# Side-chain substitutions in a nanobody against a pimeloyl-ACP methyl ester carboxylesterase

Target, a pimeloyl-ACP methyl ester carboxylesterase from Actinomycetota: MSESTIVTTTEGYAPVNGLQMYWRSYGEGGTPLVVVHGGFGLVDTWGGLLEELAERRQVIAVELQGHGRTADIDRPFARESFGDDLGALIEHLGLEQVDLFGYSLGAVASLRAAIQHPDRIRKLVLVSTVYKSDGFFPEVREAMAQVGSGGFEMMRHSPAYAAYAAVAPDVDAFPALMDRTGDLLRQPYDWTEEVRALRPPTLLVYADADSVPPSHIAEFFALIGGGLRDANWDGSLRPASRLAVLPGRTHYDITASPLLVPTVVDFLDS

Starting nanobody (VHH): QVQLQESGGGLVQAGGSLRLSCAASGSTSYLIMAGWYRQAPGKQREFVAISEGDYTNYAGSVKGRFTISRDNAKNTVYLQMNSLEPEDTAVYYCNVNVFGVSYWGQGTQVTVSA

Here is the predicted structure of the unmutated complex.
């Protein structure tokens, strides 16, 4: 691109379910796209991805309970609560219907939002997540079960902590964020029937070296109506939902893939 | 289920160099965050260096002298230590973090003589 693109930004805090939930909006037009970060993430960790998405639509990036600028409250972490927080944010901003994009923990929150508030969600994009907690590789499940403040010594030297410390209302709360995240990750779930009944067209995106075995990816895609039959030469039997597996990526660097935004935009504009 | 083995320590004169290695066995997913800490006699363990993807960070006391690197194909992380000073004398520990869980090696002794 030979010219710089100016993307209008606004930001604010939404009073939702006891939170002062931080949001930042980029661009204008189209169906608004709400973007939800992964565990220990925040709006600023997306880098240029948000502006790239905002070239064709309004993009609203949020920060979940206890993350970034969104202060924690006296409420345990629960996937369903995150889903309700997203629903309440959409309502607070006066938006009738949005597209929703979530990565990792944010994909779990986004899936809950689509299950609990299906009329609010036009299209759903889920990056690097599972429909049941046993969907991860066993070694990933074991590691997730151990998440907590015991890992803070290493984490405080990481880029995730540096980004958090730059914006958080209480920097000393990061160990508690780790403990609450760990508590959440230890809660088992199996949303097979709820996902089978999922109404919004859904794009699943994975890295080819993700934390999720290919067998689970295929099962998830089948549950949302994908891959069940040949789509005919003209695509007449193709489901509305899609699957993308991005080559040469892991669970942790998939958001840096140059293929991610074009894949998502193609789906959202279809 | 991650086991870490450090090597490369030893006795060196001030101004010298050493390269520490940390070989990891077990799951390969654990090399997302890897680092080095050290503990001198009678002191608390302190941070030396960390690597996560292309990101690196160093303790102020070693910046410019120490370089962390990794070879993901060999599941190994390295610490190149140049311009060593007697104050660098310590047991050096490899550390790997997977989803907020730290795994530690047994340590390797580095002794820098005046």
């Amino acid at each position: 691109m030979s010219e710089s693109t100016i993307v209008t930004t606004t930001e604010g805090y939404a009073p939702v379910n006891g939170l002062q939930m931080y949001w930042r909006s980029y661009g204008e037009g189209g169906t608004p796209l709400v973007v939800v970060h992964g565990g220990f993430g925040l709006v600023d960790t997306w880098g240029g991805l948000l502006e790239e998405l905002a070239e064709r639509r309004q993009v609203i990036a949020v920060e979940l309970q206890g993350h970034g600028r969104t202060a924690d409250i006296d409420r345990p972490f629960a996937r369903e609560s995150f889903g309700d927080d997203l629903g309440a944010l959409i309502e607070h901003l006066g938006l009738e219907q949005v597209d929703l994009f979530g990565y990792s923990l944010g994909a779990v929150a986004s899936l809950r939002a689509a299950i609990q508030h299906p009329d609010r969600i036009r299209k759903l994009v889920l990056v690097s997540t599972v429909y049941k907690s046993d969907g991860f590789f066993p070694e990933v499940r074991e590691a997730m079960a151990q998440v907590g403040s015991g890992g803070f010594e290493m984490m405080r030297h990481s880029p995730a902590y540096a980004a958090y410390a730059a914006v958080a209302p209480d920097v000393d709360a990061f160990p508690a964020l780790m403990d609450r995240t760990g508590d959440l990750l230890r809660q088992p779930y199996d949303w097979t029937e709820e996902v089978r009944a999922l109404r919004p067209p859904t794009l699943l995106v994975y890295a080819d070296a993700d934390s999720v075995p290919p067998s689970h990816i295929a099962e998830f895609f089948a549950l949302i109506g994908g891959g069940l039959r040949d789509a005919n030469w003209d695509g007449s039997l193709r489901p509305a939902s899609r699957l993308a597996v991005l080559p040469g990526r892991t669970h942790y660097d998939i958001t840096a893939s140059p293929l991610l935004v074009p894949t998502v935009v193609d789906f959202l504009d279809s | 289920q991650v086991q870490l083995q450090e090597s490369g320590g030893g006795l060196v004169q001030a101004g010298g160099s050493l390269r520490l290695s940390c070989a990891a066995s077990g799951s390969t997913s654990y090399l997302i965050m890897a680092g080095w800490y050290r503990q001198a006699p009678g002191k608390q363990r302190e941070f030396v260096a960390i690597s996560e993807g292309d990101y690196t960070n160093y303790a102020g006391s070693v910046k410019g002298r120490f370089t962390i690197s990794r070879d993901n194909a060999k599941n190994t992380v390295y610490l190149q230590m140049n311009s060593l000073e007697p104050e660098d004398t310590a047991v050096y520990y490899c550390n790997v973090n997977v989803f907020g869980v730290s795994y530690w090696g047994q340590g390797t002794q580095v002794t820098v003589s005046a």

The site on the target centers on a largely helical stretch from E139 to A162, with M178 and L185 and the loop residues G39, F40, Y252 and D253 nearby. It mixes nonpolar side chains, including several methionines, with polar and charged ones. Residues are numbered sequentially along each chain, without an antibody numbering scheme.

All structures and binding outcomes here are computed, and none is measured. Each step modifies the current lead, the best design up to that point, and is compared with it. The first lead is the starting nanobody, which has no reliably modelled position on the target.

## CDR1 and CDR3

Step 1 makes the substitution L31N in the binder's CDR1, and its predicted effect on binding is negative. A nonpolar side chain becomes a small polar amide, but neither version docks convincingly, so no contact accounts for the difference. The starting design remains the lead.

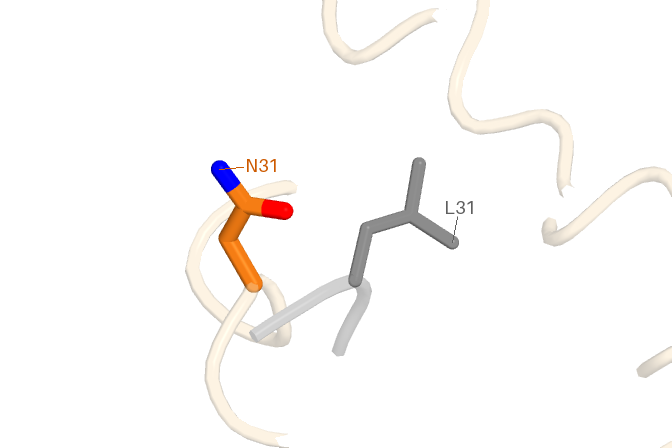
L31N, with no target residue close enough to draw; close-ups show the old side chain in gray, the new one in orange and target residues in blue. Each close-up shows one of several predicted models, with close polar atoms joined by dashes; the description keeps to bonds found in a majority of the models.

Step 2 tests S27T, also in CDR1. Against the current lead, this variant loses on predicted affinity. Threonine keeps the hydroxyl and adds a methyl group, yet the binder's placement stays uncertain and offers no explanation. S27 is retained.

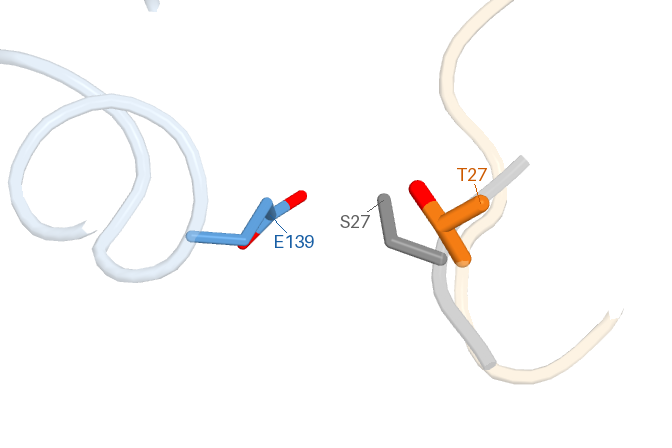
S27T, shown with target E139.

Step 3 puts I32Y into CDR1 and N97R into CDR3, and computed affinity for the target falls. Both side chains grow, and one gains a positive charge. With no dependable model of either complex, the loss cannot be traced to a contact or to one substitution. Both are discarded.

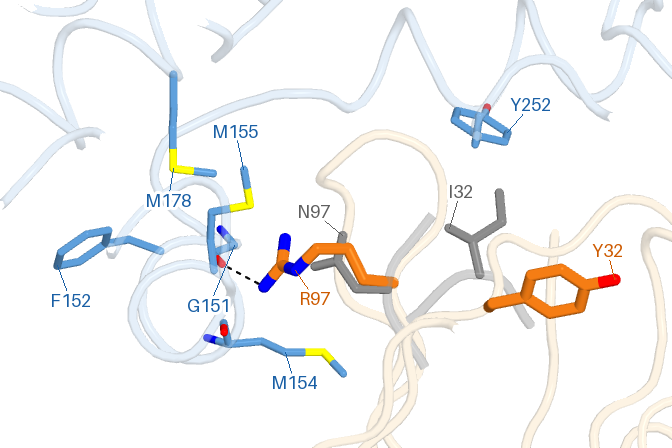
I32Y and N97R, shown with target G151, F152, M154, M155, M178 and Y252.

Step 4 combines M33L in CDR1 with S102T in CDR3, giving a stronger predicted binder than the current lead. The nanobody now takes up a well-defined position. Its L33 rests against target M154, M155 and S158, while T102 grazes G151 and M154. Leucine is branched and less flexible than methionine, which may help it seat against this methionine-rich patch. Neither substitution is tested alone, so the credit belongs to the pair, and both are carried forward.

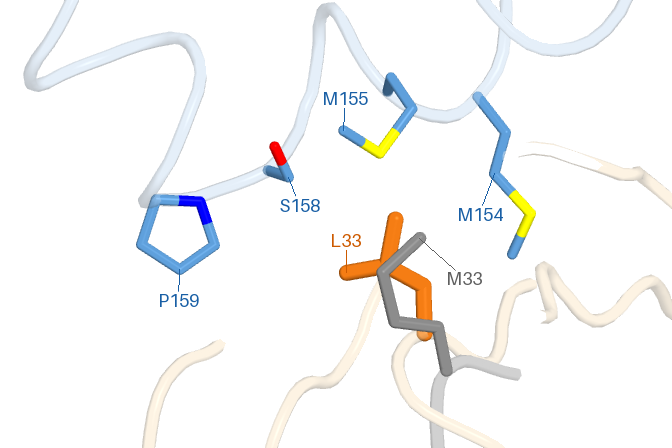
M33L, shown with target M154, M155, S158 and P159.

Step 5 introduces N95Y and F99Y in CDR3, with a strongly negative predicted effect on binding. In the lead, binder N95 lies against target M154, and F99 meets V140, A143, M144 and Y252. With the two tyrosines, the defined binding mode disappears. A large ring at position 95 could crowd M154, and a hydroxyl at position 99 could be costly to bury among mostly nonpolar neighbors. Either may be responsible, and neither is kept.

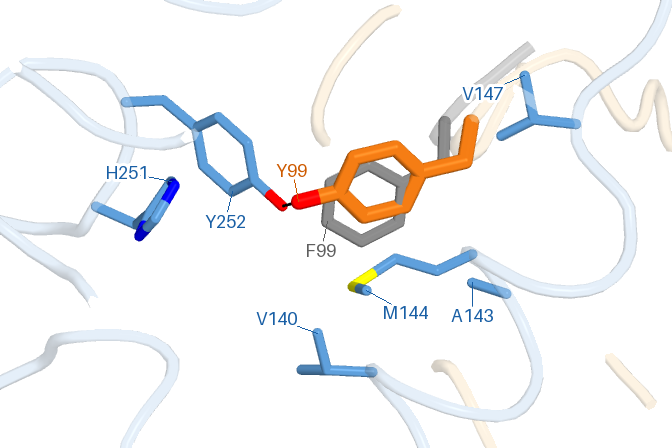
F99Y, shown with target V140, A143, M144, V147, H251 and Y252.

Step 6 returns to L31N, this time in the binder carrying L33 and T102. The variant beats the current lead on predicted affinity. Whereas L31 has no consistent partner on the target, N31 sits against Y252. Two other contacts lapse, binder Y30 with target V140 and binder F99 with target A143, suggesting a small rearrangement of the loops.

The same substitution is unfavorable in step 1, so its value depends on the rest of the binder. Asparagine may help only once the nanobody is positioned to bring it near Y252. This variant becomes the lead.

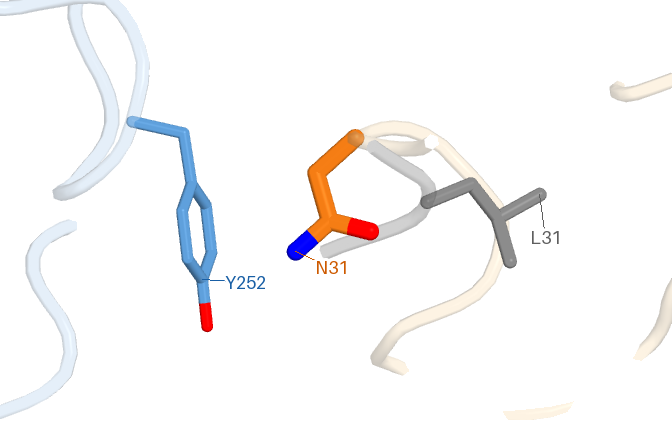
L31N, shown with target Y252 and with the old binder superimposed on the new pose.

In step 7, L33N enters CDR1 and F99W enters CDR3, and modelled affinity drops sharply. The lead has L33 against target M154, M155 and S158, and F99 against V140, M144 and Y252. The variant no longer docks in any reliable way. Asparagine is close to leucine in size but presents a polar group to the methionines, while tryptophan may be too large for the space that phenylalanine fills. The two effects cannot be separated, and the lead is unchanged.

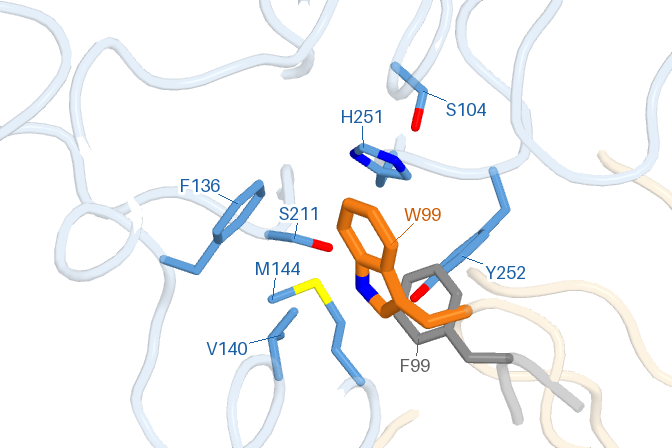
F99W, shown with target S104, F136, V140, M144, S211, H251 and Y252.

Step 8 places G100R in CDR3 and yields a weaker predicted binder than the current lead. G100 only brushes target G148, G151, M155 and M178. R100 reaches F40 and V147, and the neighboring F99 regains A143, but these added contacts bring no net benefit. Plausibly, the charged group is poorly accommodated in nonpolar surroundings, or the loop needs the backbone freedom of glycine. G100 stays.

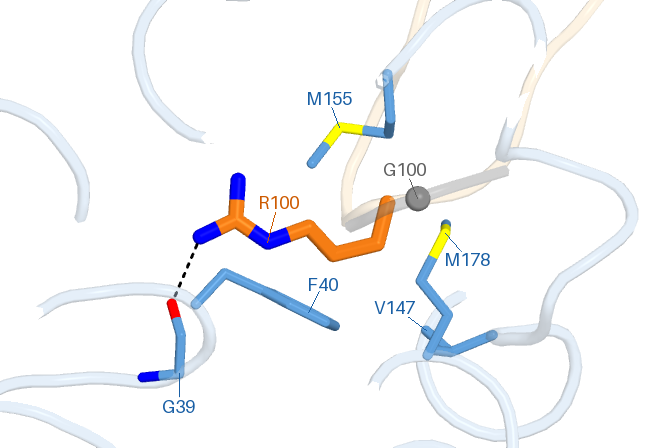
G100R, shown with target G39, F40, V147, M155 and M178.

## Around target M154

Step 9 shortens a CDR2 side chain with I50V, and the predicted effect on binding is positive. I50 contacts both M154 and H157 of the target, whereas V50 keeps only H157. Binder L33 also loses its contact with M155. The contacts alone do not explain the gain, although removing one carbon might relieve crowding beside M154. V50 is carried forward.

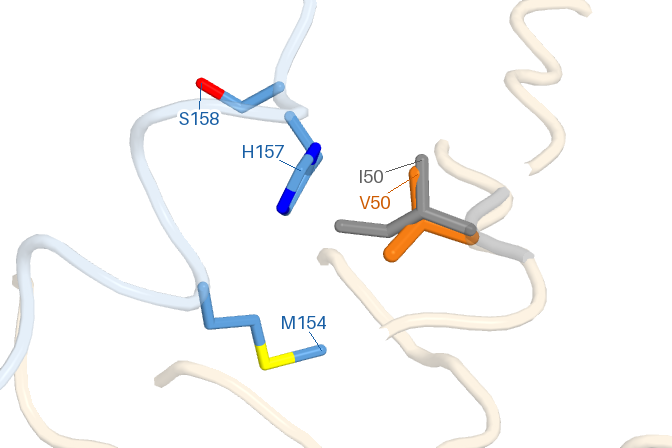
I50V, shown with target M154, H157 and S158.

Step 10 tests T102V in CDR3. Against the current lead, the variant loses on computed affinity. Threonine and valine have nearly the same shape, and both lie against target M154. The one new contact is again between binder F99 and target A143. Since the substitution replaces a hydroxyl with a methyl group, some polarity may be useful here, though no hydrogen bond is identified to support this. T102 is retained.

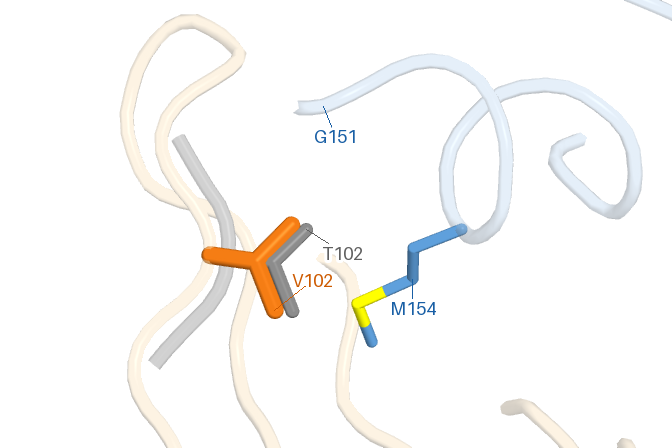
T102V, shown with target G151 and M154.

When step 11 puts A34M into CDR1, predicted affinity for the target rises. Both alanine and methionine make only glancing contact with target M154, so direct packing does not explain the result. This position commonly faces the core of a nanobody, and a larger side chain could steady the loop that carries L33. The M34 variant becomes the lead.

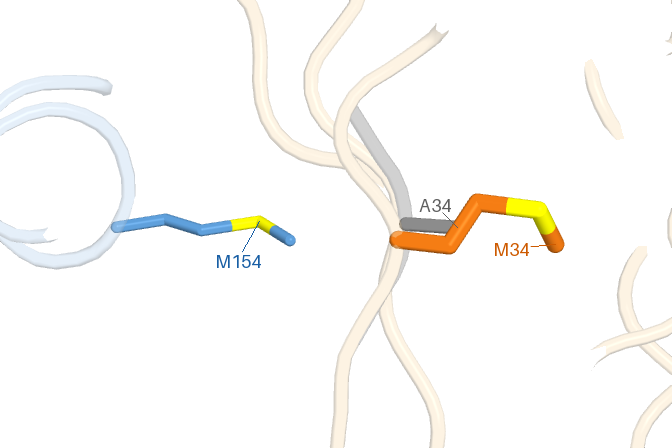
A34M, shown with target M154.

## CDR2 and target H157 to P159

Step 12 pairs E52Q with T56L in CDR2, and the variant is predicted to bind about as well as the current lead. Binder residue 52 rests on target P159 as either glutamate or glutamine. Residue 56 makes no lasting target contact as threonine or leucine, so the added nonpolar surface appears to go unused. Neither substitution is adopted.

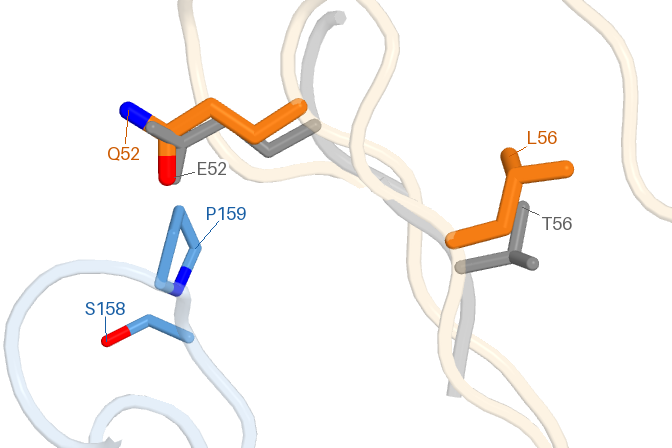
E52Q and T56L, shown with target S158 and P159.

Step 13 makes the CDR2 substitution Y55V, whose predicted effect on binding is negative. Y55 spans target S158 and P159, while the shorter valine reaches only P159. Aromatic rings often pack favorably against proline, and the loss probably reflects the removal of that broad face along with the S158 contact. Y55 stays.

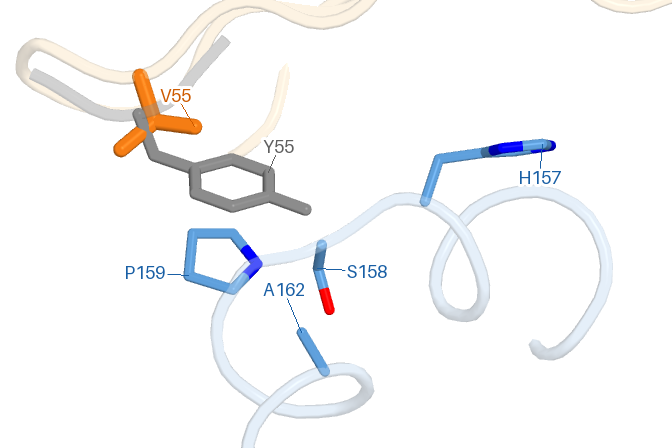
Y55V, shown with target H157, S158, P159 and A162.

Step 14 tests E52Q alone, and the variant roughly ties with the current lead on predicted affinity. The contact with target P159 persists, suggesting that it depends on the shape the two side chains share and little on charge. Together with step 12, this implies that T56L also has little effect. E52 is retained.

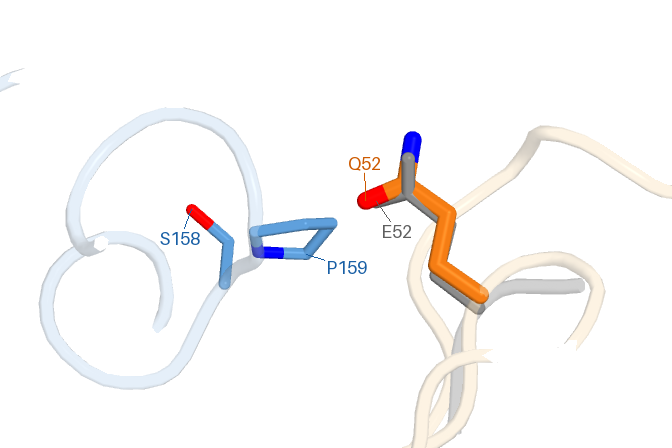
E52Q, shown with target S158 and P159.

## The resulting interface

The best design overall is the lead from step 11, which carries L31N, M33L, A34M, I50V and S102T. It is predicted to bind far better than the starting nanobody, and its interface is modelled with confidence.

Final sequence: QVQLQESGGGLVQAGGSLRLSCAASGSTSYNILMGWYRQAPGKQREFVAVSEGDYTNYAGSVKGRFTISRDNAKNTVYLQMNSLEPEDTAVYYCNVNVFGVTYWGQGTQVTVSA

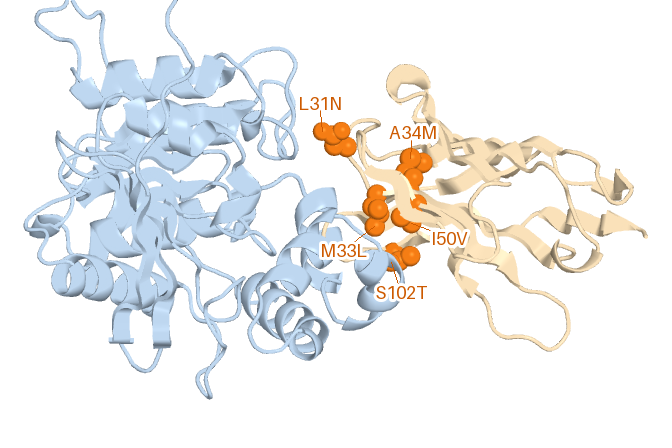
The whole final complex, with the target in pale blue, the binder in pale orange and the side chains that differ from the start as orange spheres.

Target M154 is the hub of this model, surrounded by binder L33, Y37, N95, N97 and T102. Framework residue Y37 also hydrogen-bonds to target E153, including its backbone, while binder N97 and N57 bond to the backbones of G151 and H157, respectively. Binder F47 and V50 flank H157, L33 and Y55 meet S158, and E52 and Y55 cover P159.

In CDR3, V98 contacts target Y252 and V101 contacts Q146 and V147. F99 now lies among G39, F40, V147 and L185, a different set of neighbors from those in earlier leads, so its exact seat is less certain than its nonpolar setting. The contact between N31 and Y252 is not evident in this model.

## What the target favors

The predictions favor a close fit of modestly sized side chains around target M154, with leucine at binder position 33, asparagine at 95 and threonine over valine at 102. Next to H157, valine is preferred to isoleucine at 50. The P159 edge favors the aromatic Y55 and accepts glutamate or glutamine at 52. Methionine at 34 helps, perhaps indirectly, and asparagine at 31 helps in the binder that already carries L33 and T102. The hydrogen bonds from Y37, N57 and N97 appear worth preserving, although none is tested in isolation.

In CDR3, the predictions favor keeping phenylalanine at 99 and glycine at 100. The changes to avoid are arginine at 100, valine at 55 or 102, and the pairs N95Y with F99Y and L33N with F99W, whose large predicted losses cannot be assigned to single residues. Added contacts are a poor guide on their own: in these models, R100 gains them and weakens binding, while V50 sheds them and strengthens it.